# Reading an Interface: A Nanobody Against UPF0235 Protein GH141_03730

What are we trying to hold? The target is UPF0235 protein GH141_03730, a small bacterial protein; the chain used here may be only one domain of it. The UPF label marks a family whose function is uncharacterised.

Target sequence: MRLIQVRVVTRASRRRVEELGRDCFKVRVHSAPERGLANAEVKELLARYFGIPRSSVSLIKGERSRNKAFALDIPQDSRKITAHKKED

Where does the binder sit? The site is a mixed surface. Strands supply Leu3, Gln5, Val57, Ser58, Leu59, Ile60, Lys61, Ala69 and Ala71. Helices add Lys43, Arg54, Ser55 and Ser56, and loops bring Met1, Asp23 and Asp73. Oily side chains therefore lie beside polar and charged ones, and a binder has to satisfy both.

The binder is a nanobody, a single antibody domain that grips mainly through three loops, CDR1, CDR2 and CDR3. Its residues are numbered straight along the chain.

Starting binder: EVQLVESGGGLVQPGGSLRLSCTTSTSTLRFALMGWYRQAPGKQRELVASITEGGDTNYADSMKGRFTISRDNARNTVFLEMNNLTTEDTAVYYCNALEYYGGGEGKDYWGQGTQVTVSS

The predicted pose of the binder on its target:
Amino acid sequence: MRLIQVRVVTRASRRRVEELGRDCFKVRVHSAPERGLANAEVKELLARYFGIPRSSVSLIKGERSRNKAFALDIPQDSRKITAHKKED
Amino acid sequence: EVQLVESGGGLVQPGGSLRLSCTTSTSTLRFALMGWYRQAPGKQRELVASITEGGDTNYADSMKGRFTISRDNARNTVFLEMNNLTTEDTAVYYCNALEYYGGGEGKDYWGQGTQVTVSS
Repeated sequence: MRLIQVRVVTRASRRRVEELGRDCFKVRVHSAPERGLANAEVKELLARYFGIPRSSVSLIKGERSRNKAFALDIPQDSRKITAHKKED
Repeated sequence: EVQLVESGGGLVQPGGSLRLSCTTSTSTLRFALMGWYRQAPGKQRELVASITEGGDTNYADSMKGRFTISRDNARNTVFLEMNNLTTEDTAVYYCNALEYYGGGEGKDYWGQGTQVTVSS
């Protein structure tokens, strides 16, 4: 598992995943702060950013917080996966 | 020392069903995420299903609708109910548990695996 910290910004005009540091991300979503909606949208964006299935992204802490922890099921030694270099 | 023990594997005909169990040596409430992975010969280990402490489930697309993960914290056990099995489901199935310490820190625990063989 790869563990990441995510700061969520809700009601954003543009959706975006921005790497702030190693395993630290800022994720902007359209959803209102209603946690079920924002959490689902964040999961979708992270899956796309890392190039992994949605099922490989799990919210493990911070369901009710803007500061969340996610577990990612990705290969540890993948020469083709550069999380911050994925297409815009 | 955390131990995960899988059971319920075996030989089954195509279209058959199996129920896998993973029993932990400690409380399952300790783990933020538990799941099932499988590895077929010559292939990489892949996620089958996972379940959070809060009961939220994830399934790989190819397993959705056929497999069900569940968690019985009173028995320190996670289950995988597998239905409508095909030969493509033949693999060693592994239980996994993630302990999360906070601050991006955690540890994975793995069982020894249980063989599932689907053959006519």

How does this binder meet the target? In CDR1, Ala32 rests on the target's Ile60 and Leu33 on its Ser58. In CDR2, Asn58 hydrogen-bonds to Lys43 and Ser58 and lies against Ser55, while Asp56 sits near Glu63, a like charge. In CDR3, Leu98 meets Met1, Tyr100 covers Leu3, Ile60, Lys61 and Ala69 and hydrogen-bonds to Gln5, and Asp108 hydrogen-bonds to the backbone of Met1. From the framework, Tyr37 touches Asp73 and Leu47 touches Ser55.

Every structure and every outcome below is computed by a predictive model; no experiment has tested them.

In each round, a change is made to the best design so far, which we call the parent.

## Round 1: Y100L

If the Y100L variant were made, would it lose its grip on the target? Yes, its grip is predicted to loosen, and by a large margin, so the starting design remains the parent. Tyr100 of the binder lies across the target's Leu3, Ile60, Lys61 and Ala69 and hydrogen-bonds to Gln5. With Leu100 the model can no longer place the binder with confidence, so there are no new contacts to trust. Leucine is oily too, but it has neither the aromatic ring nor the hydroxyl, and that is probably what this mixed patch misses.

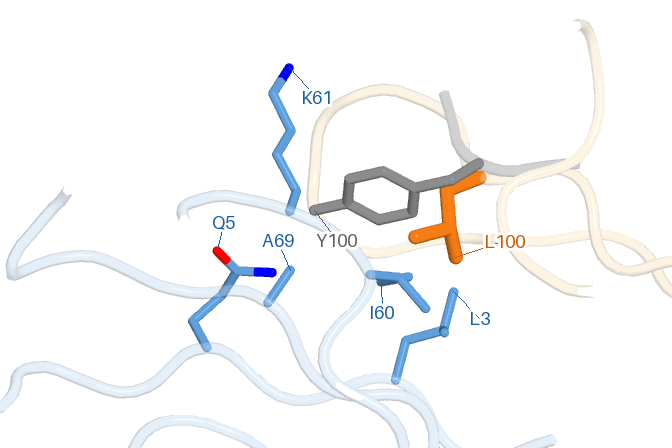
Y100L laid onto the earlier design's pose, with the old side chain in gray, the new one in orange and the target's Leu3, Gln5, Ile60, Lys61 and Ala69 in blue. Only one of the repeated predictions is pictured each time, with dashes for its possible hydrogen bonds; a bond that most other predictions lack is treated as absent in the text.

## Round 2: A32N, L33E, G104V

Is it true that A32N, L33E and G104V together would leave binding to the target unaffected? No, binding is predicted to drop heavily, and the parent is unchanged. In the parent, the binder's Ala32 sits on the target's Ile60, Leu33 sits on Ser58, and Gly104 only grazes Leu3 and Gln5. The triple variant yields no pose the model trusts. Two of the changes put polar or charged groups where small oily ones had been, which may hurt beside Ile60. But the three came together, so none can be blamed alone.

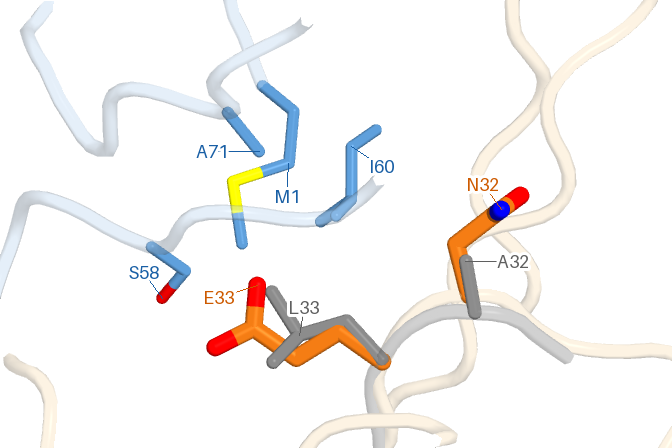
L33E and A32N laid onto the earlier design's pose, with the target's Met1, Ser58, Ile60 and Ala71.

## Round 3: E99R

How is the thermodynamic favourability of binding affected by E99R? It is predicted to go up, a plain improvement, and the E99R design becomes the parent. What did residue 99 of the binder touch before? Nothing steadily. And afterwards? Still nothing steady. The change swaps a negative charge for a positive one in CDR3, but the contacts don't say why that should help.

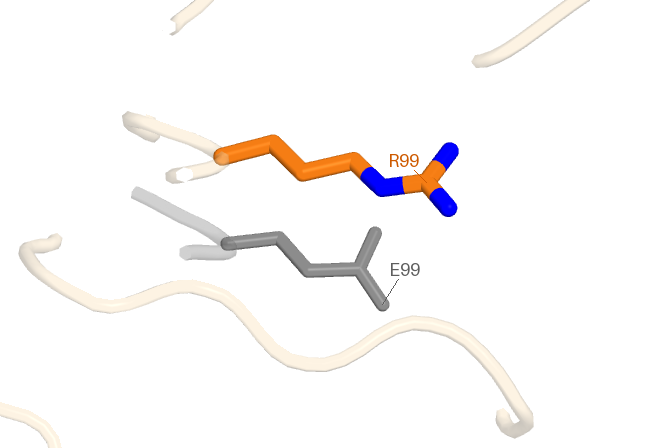
E99R in CDR3, where no target residue is close enough to be drawn.

## Round 4: T52K, Y59A, K107F

Would T52K, Y59A and K107F, made together, strengthen how the binder grips the target? No, the predicted binding stays roughly where it was, and the E99R design remains the parent. Yet the interface is far from idle. Lys52 of the binder now forms a salt bridge with the target's Glu63 and hydrogen-bonds to the backbone of Leu59, where Thr52 had made only light contact. Phe107 reaches Ile81 and Lys85, while residue 59 brushes Ser55 both before and after.

What is paid for this? Ala32 leaves Ile60, Tyr37 gives up its hydrogen bond to Asp73, and Asn58 gives up the one to Lys43, though it gains another to the backbone of Ser55. Perhaps the gains and losses simply offset each other. New contacts are not automatically a better binder.

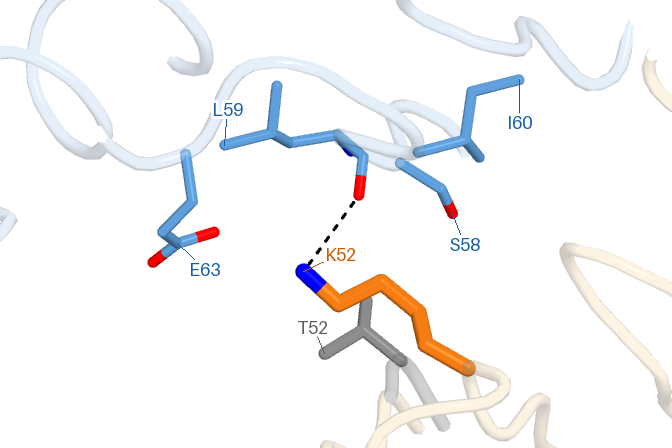
T52K beside the target's Ser58, Leu59, Ile60 and Glu63.

## Round 5: Y101L

Good or bad for binding: Y101L? Bad, by prediction, and plainly so; the parent stays as it was. Tyr101 of the binder is the neighbour of Tyr100, but it has no steady contact with the target, and neither does Leu101. The loss therefore can't be read from the contacts. One possibility is that the aromatic ring helps CDR3 keep its shape, though nothing here shows that directly.

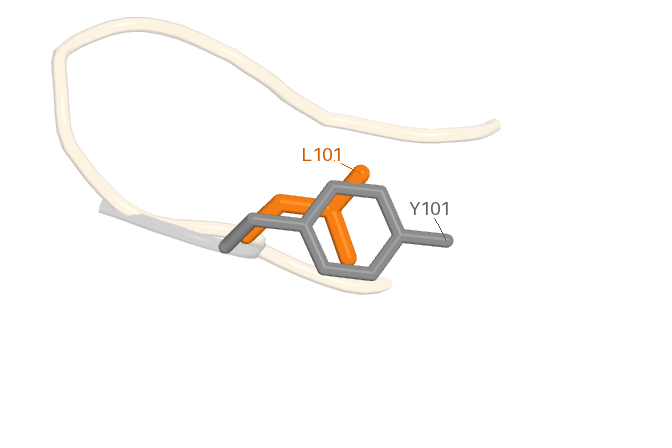
Y101L in CDR3, where no target residue is close enough to be drawn.

## Round 6: L33N

What consequence does L33N have for the binding of the binder to the target? Binding is predicted to become much weaker, so the E99R design is still the parent. Here CDR1 is tested at a single position. Leu33 of the binder rests against the target's Ser58; with Asn33, the model loses confidence in where the binder sits. Asparagine is close to leucine in size but polar, so the likely loss is oily character rather than bulk.

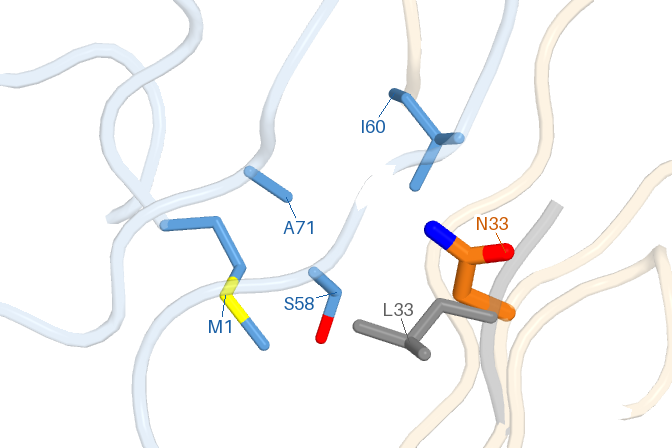
L33N laid onto the earlier design's pose, with the target's Met1, Ser58, Ile60 and Ala71.

## Round 7: K107R

If the K107R variant were made, would it lose its grip on the target? No, its grip is predicted to tighten, a plain gain, and this design, carrying E99R and K107R, is the new parent. Lysine and arginine are both positively charged, so the change is a gentle one. Neither Lys107 nor Arg107 of the binder holds a steady contact with the target, and the cause of the gain stays open.

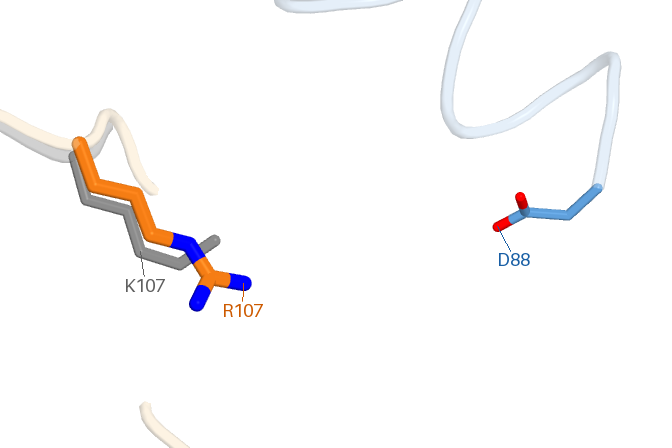
K107R in CDR3, with the target's Asp88.

## Round 8: Y101L

Is it true that Y101L, tried again in the new parent, would leave binding to the target unaffected? No, binding is predicted to drop, this time by a large margin, and the parent stands. As before, neither Tyr101 nor Leu101 of the binder has a steady contact with the target. What differs is that the whole binder shifts in its predicted pose. A residue can evidently matter to the model without touching the target; support for the loop is a reasonable guess, but only a guess.

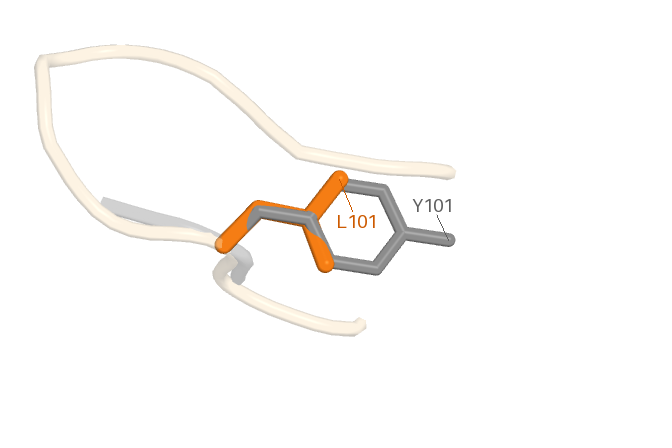
Y101L in the newer parent, where no target residue is close enough to be drawn.

## Round 9: G104A

How is the thermodynamic favourability of binding affected by G104A? It is predicted to go down sharply, and the parent is kept. Gly104 of the binder makes only light contact with the target's Leu3 and Gln5, and Ala104 leaves the model without a dependable pose. How can one methyl group cost so much? Glycine has no side chain and is unusually flexible, so in this parent even a small addition may disturb the loop.

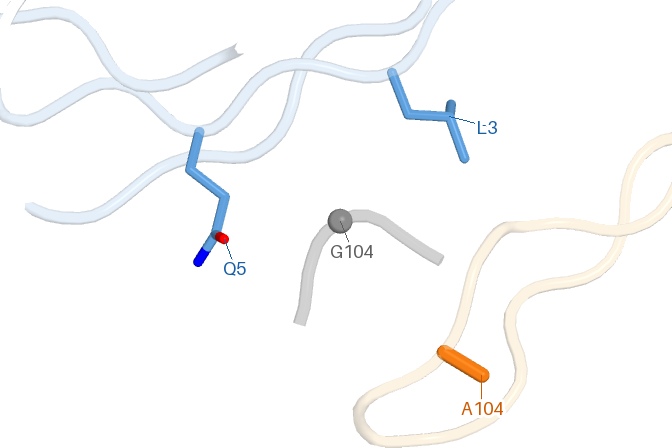
G104A laid onto the earlier design's pose, with the target's Leu3 and Gln5.

## Round 10: E105S

Would E105S strengthen how the binder grips the target? No, it is predicted to weaken the grip severely, and the parent does not change. Glu105 of the binder only skims the target's Leu3. Ser105 skims Ile60 instead, because the binder has settled into a different pose. So faint a contact can't account for so large a loss. The change does remove a negative charge from CDR3, which may matter to how the loop settles.

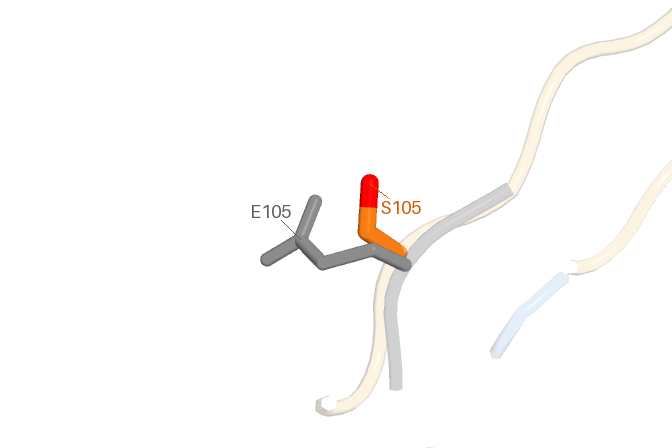
E105S with the old binder laid onto the new pose, where no target residue is close enough to be drawn.

## Round 11: E105L

Good or bad for binding: E105L? Bad, with a large predicted loss, and the parent holds its place. If a small polar residue fails here, might an oily one do better beside the target's Leu3? Not according to the model, which finds no reliable placement for the binder with Leu105. Serine and leucine have little in common except that both lack glutamate's charge, which fits the idea that this parent relies on it.

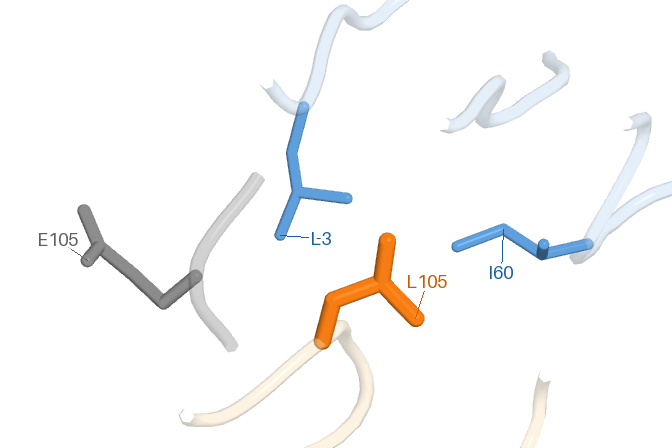
E105L laid onto the earlier design's pose, with the target's Leu3 and Ile60.

## Round 12: S50N, Y100K, G106D

What consequence do S50N, Y100K and G106D have, together, for the binding of the binder to the target? Binding is predicted to become far weaker, and the parent is retained. In the parent, Ser50 touches the target's Ser55 and Ser58 lightly, Gly106 touches Leu3 lightly, and Tyr100 covers Leu3, Ile60, Lys61 and Ala69. None of this survives in a pose worth trusting. Lys100 would bring a positive charge towards the target's own Lys61, a likely handicap, but the shares of the three changes can't be separated.

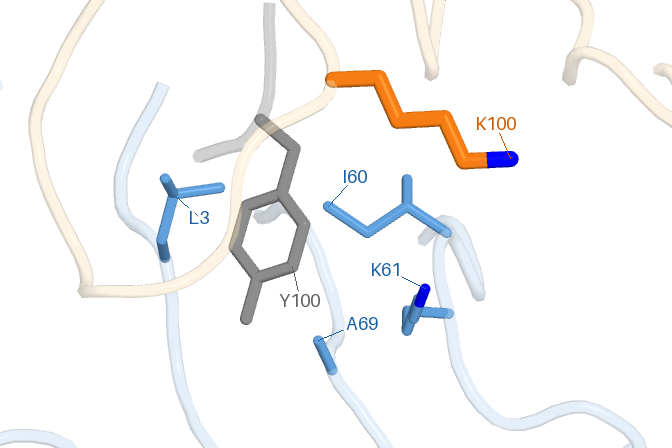
Y100K laid onto the earlier design's pose, with the target's Leu3, Ile60, Lys61 and Ala69.

## Round 13: Y100H

If the Y100H variant were made, would it lose its grip on the target? Yes, its grip is predicted to loosen greatly, so the parent remains. This is a finer test than leucine, since histidine is both aromatic and polar. Still, the model can't settle the binder on the target. Histidine's ring is smaller than tyrosine's and carries no hydroxyl, so it probably covers less of the patch formed by the target's Leu3, Ile60, Lys61 and Ala69.

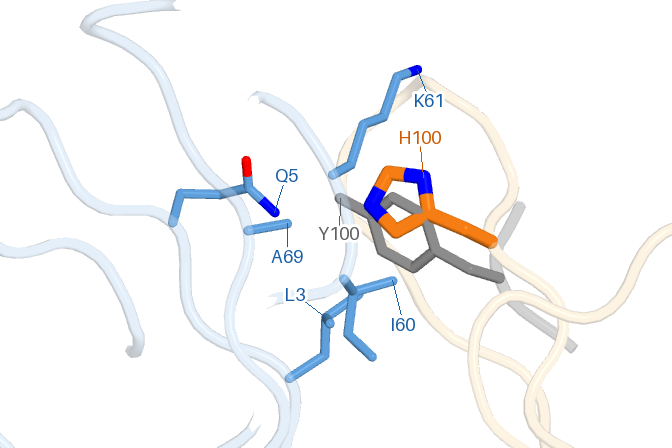
Y100H with the target's Leu3, Gln5, Ile60, Lys61 and Ala69.

## Round 14: E105V

Is it true that E105V would leave binding to the target unaffected? No, binding is predicted to drop by a wide margin, and the E99R, K107R design is still the parent. Glu105 of the binder has only its light touch on the target's Leu3 to lose, and Val105 gives no trustworthy pose. Valine is oily and compact, and it too lacks the charge. Three different replacements have now failed at this position when made alone in this parent.

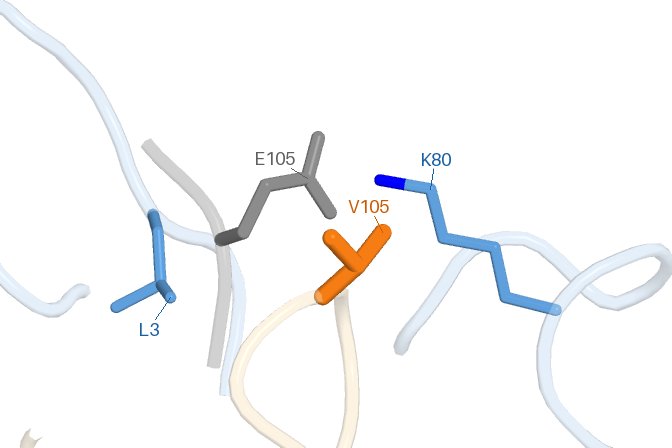
E105V laid onto the earlier design's pose, with the target's Leu3 and Lys80.

## Round 15: G104A, E105S, D108L

How is the thermodynamic favourability of binding affected by G104A, E105S and D108L made together? It is predicted to go up, a plain improvement, and this design becomes the parent. Isn't that odd, when G104A and E105S each did badly alone? Here Ala104 of the binder settles on the target's Leu3 and Asp23, and Ser105 still skims Leu3. Leu108 gives up Asp108's hydrogen bond to the backbone of Met1 but keeps its place against that residue. Leu33, for its part, loses a contact with Met1.

Leucine suits the oily side chain of Met1, which may be part of the answer. D108L was never tried alone, however, so the credit belongs to the set.

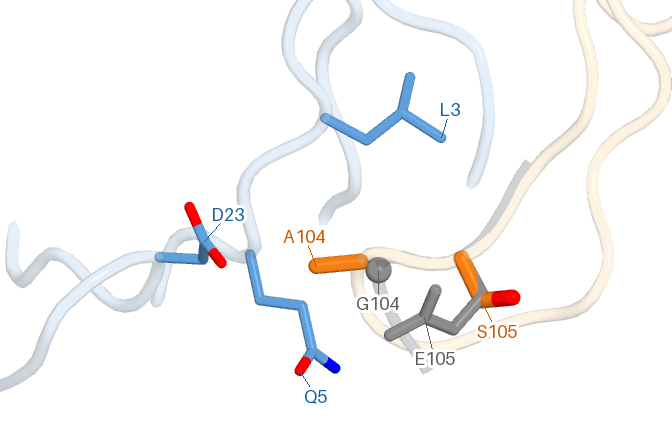
G104A and E105S with the target's Leu3, Gln5 and Asp23.

## Round 16: L33F, G103K, S105N

Would L33F, G103K and S105N, as a set, strengthen how the binder grips the target? No, the set is predicted to weaken the grip by a large margin, and the parent from the previous round stays. The contacts look almost healthy. Phe33 of the binder touches the target's Met1 as well as Ser58, Lys103 grazes Gln5 as Gly103 did, and Asn105 grazes Leu3 as Ser105 did. The visible loss is Ala104's contact with Asp23, which hardly explains a fall of this size. Nor can we say which change is responsible.

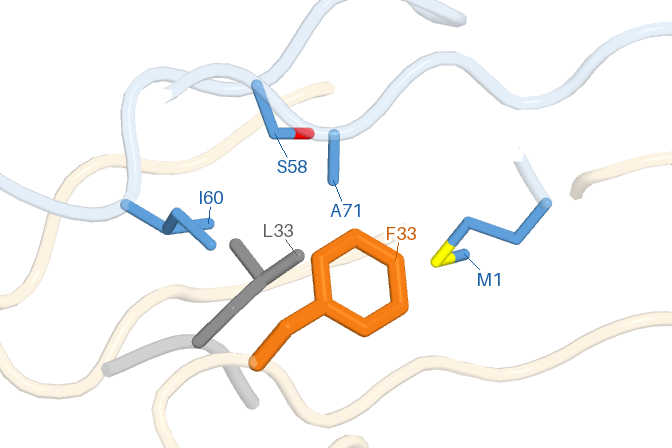
L33F with the target's Met1, Ser58, Ile60 and Ala71.

## Round 17: L98K, Y100N, G106N

Good or bad for binding: L98K, Y100N and G106N together? Bad, with a large predicted loss, and the parent is untouched. Leu98 of the binder lies lightly against the target's Leu3, Ile60 and Ala71, Gly106 lightly against Leu3, and Tyr100 covers its usual four residues. The variant has no pose the model will vouch for. A charged lysine among oily neighbours and a small asparagine in place of a broad ring both look unfavourable, but the result belongs to all three changes.

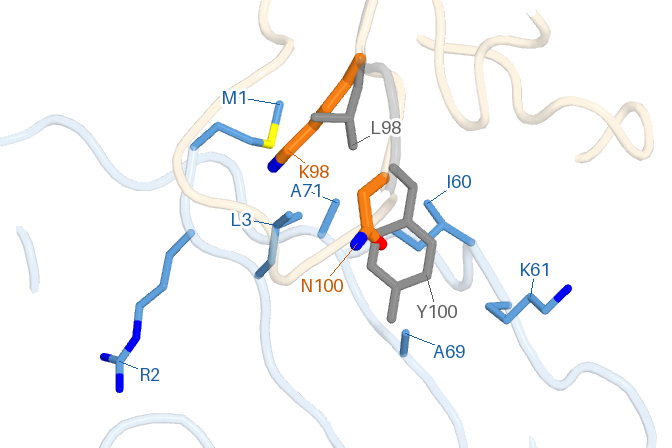
Y100N and L98K laid onto the earlier design's pose, with the target's Met1, Arg2, Leu3, Ile60, Lys61, Ala69 and Ala71.

## Round 18: S105Q

What consequence does S105Q have for the binding of the binder to the target? None to speak of; predicted binding is about the same, and the parent is kept. Ser105 of the binder skims the target's Leu3, and so does Gln105. Both are polar and uncharged, and the longer side chain finds nothing new to hold. In this parent, then, the position seems to tolerate the swap.

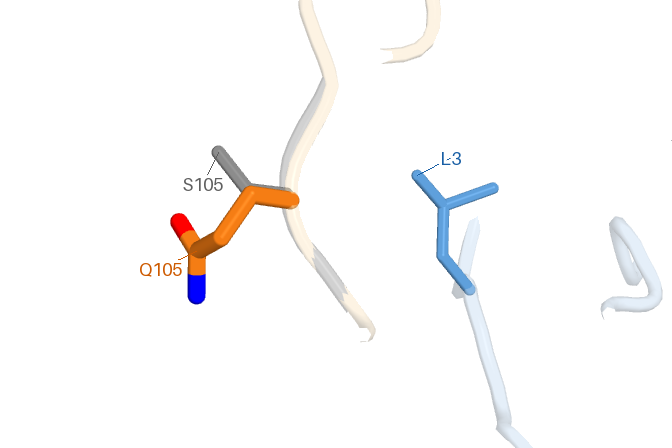
S105Q beside the target's Leu3.

## What this target wants from a binder

Which design stands at the end? It is the one from Round 15, carrying E99R, G104A, E105S, K107R and D108L. It is predicted to bind far better than the starting design, in a pose the model holds with confidence.

Final binder: EVQLVESGGGLVQPGGSLRLSCTTSTSTLRFALMGWYRQAPGKQRELVASITEGGDTNYADSMKGRFTISRDNARNTVFLEMNNLTTEDTAVYYCNALRYYGGASGRLYWGQGTQVTVSS

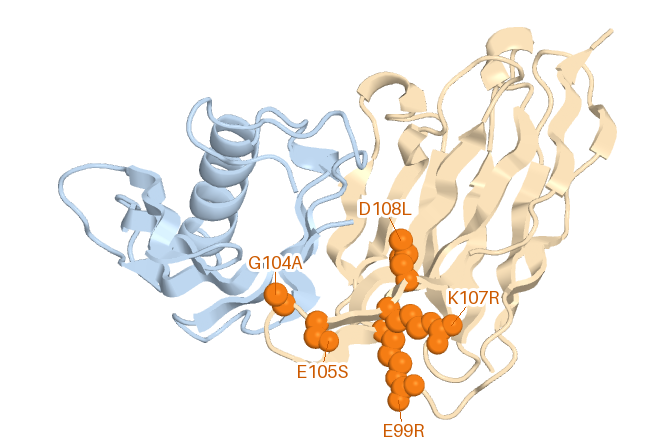
The whole final complex, with the target in pale blue, the binder in pale orange and the side chains that differ from the start as orange spheres.

Which positions carry the interface? The predictions speak most clearly at binder position 100, where they favor tyrosine: a broad ring with a polar end, set over the target's Leu3, Ile60, Lys61 and Ala69. Leucine and histidine each failed there alone, and lysine and asparagine failed in company.

At position 33 they favor leucine, against Ser58. Asparagine alone did badly, as did sets containing glutamate or phenylalanine, so a polar side chain is best avoided and a larger oily one is doubtful. Around it, Ala32 on Ile60 and Asn58, with its hydrogen bonds to Lys43, Ser58 and the backbone of Val57, look worth keeping, though neither was tested alone.

What of the rest of CDR3? Keep Tyr101, whose replacement by leucine failed twice despite its having no steady contact. Arginine is favored at 99 and 107, for reasons the contacts don't reveal. Treat 104, 105 and 108 as a group: alanine, serine and leucine work there together, with Leu108 against Met1, while the first two failed singly in the earlier parent. Once the group is in place, glutamine does as well as serine at 105.

And what should be avoided? The predictions disfavor trading away Tyr100's ring, and they give reason for caution about placing charge at 98 or crowding the glycines at 103 and 106, where the evidence comes only from combined changes. They also warn against judging a change by its contacts alone: some of the gains here came with no new contact, and some new contacts brought no gain.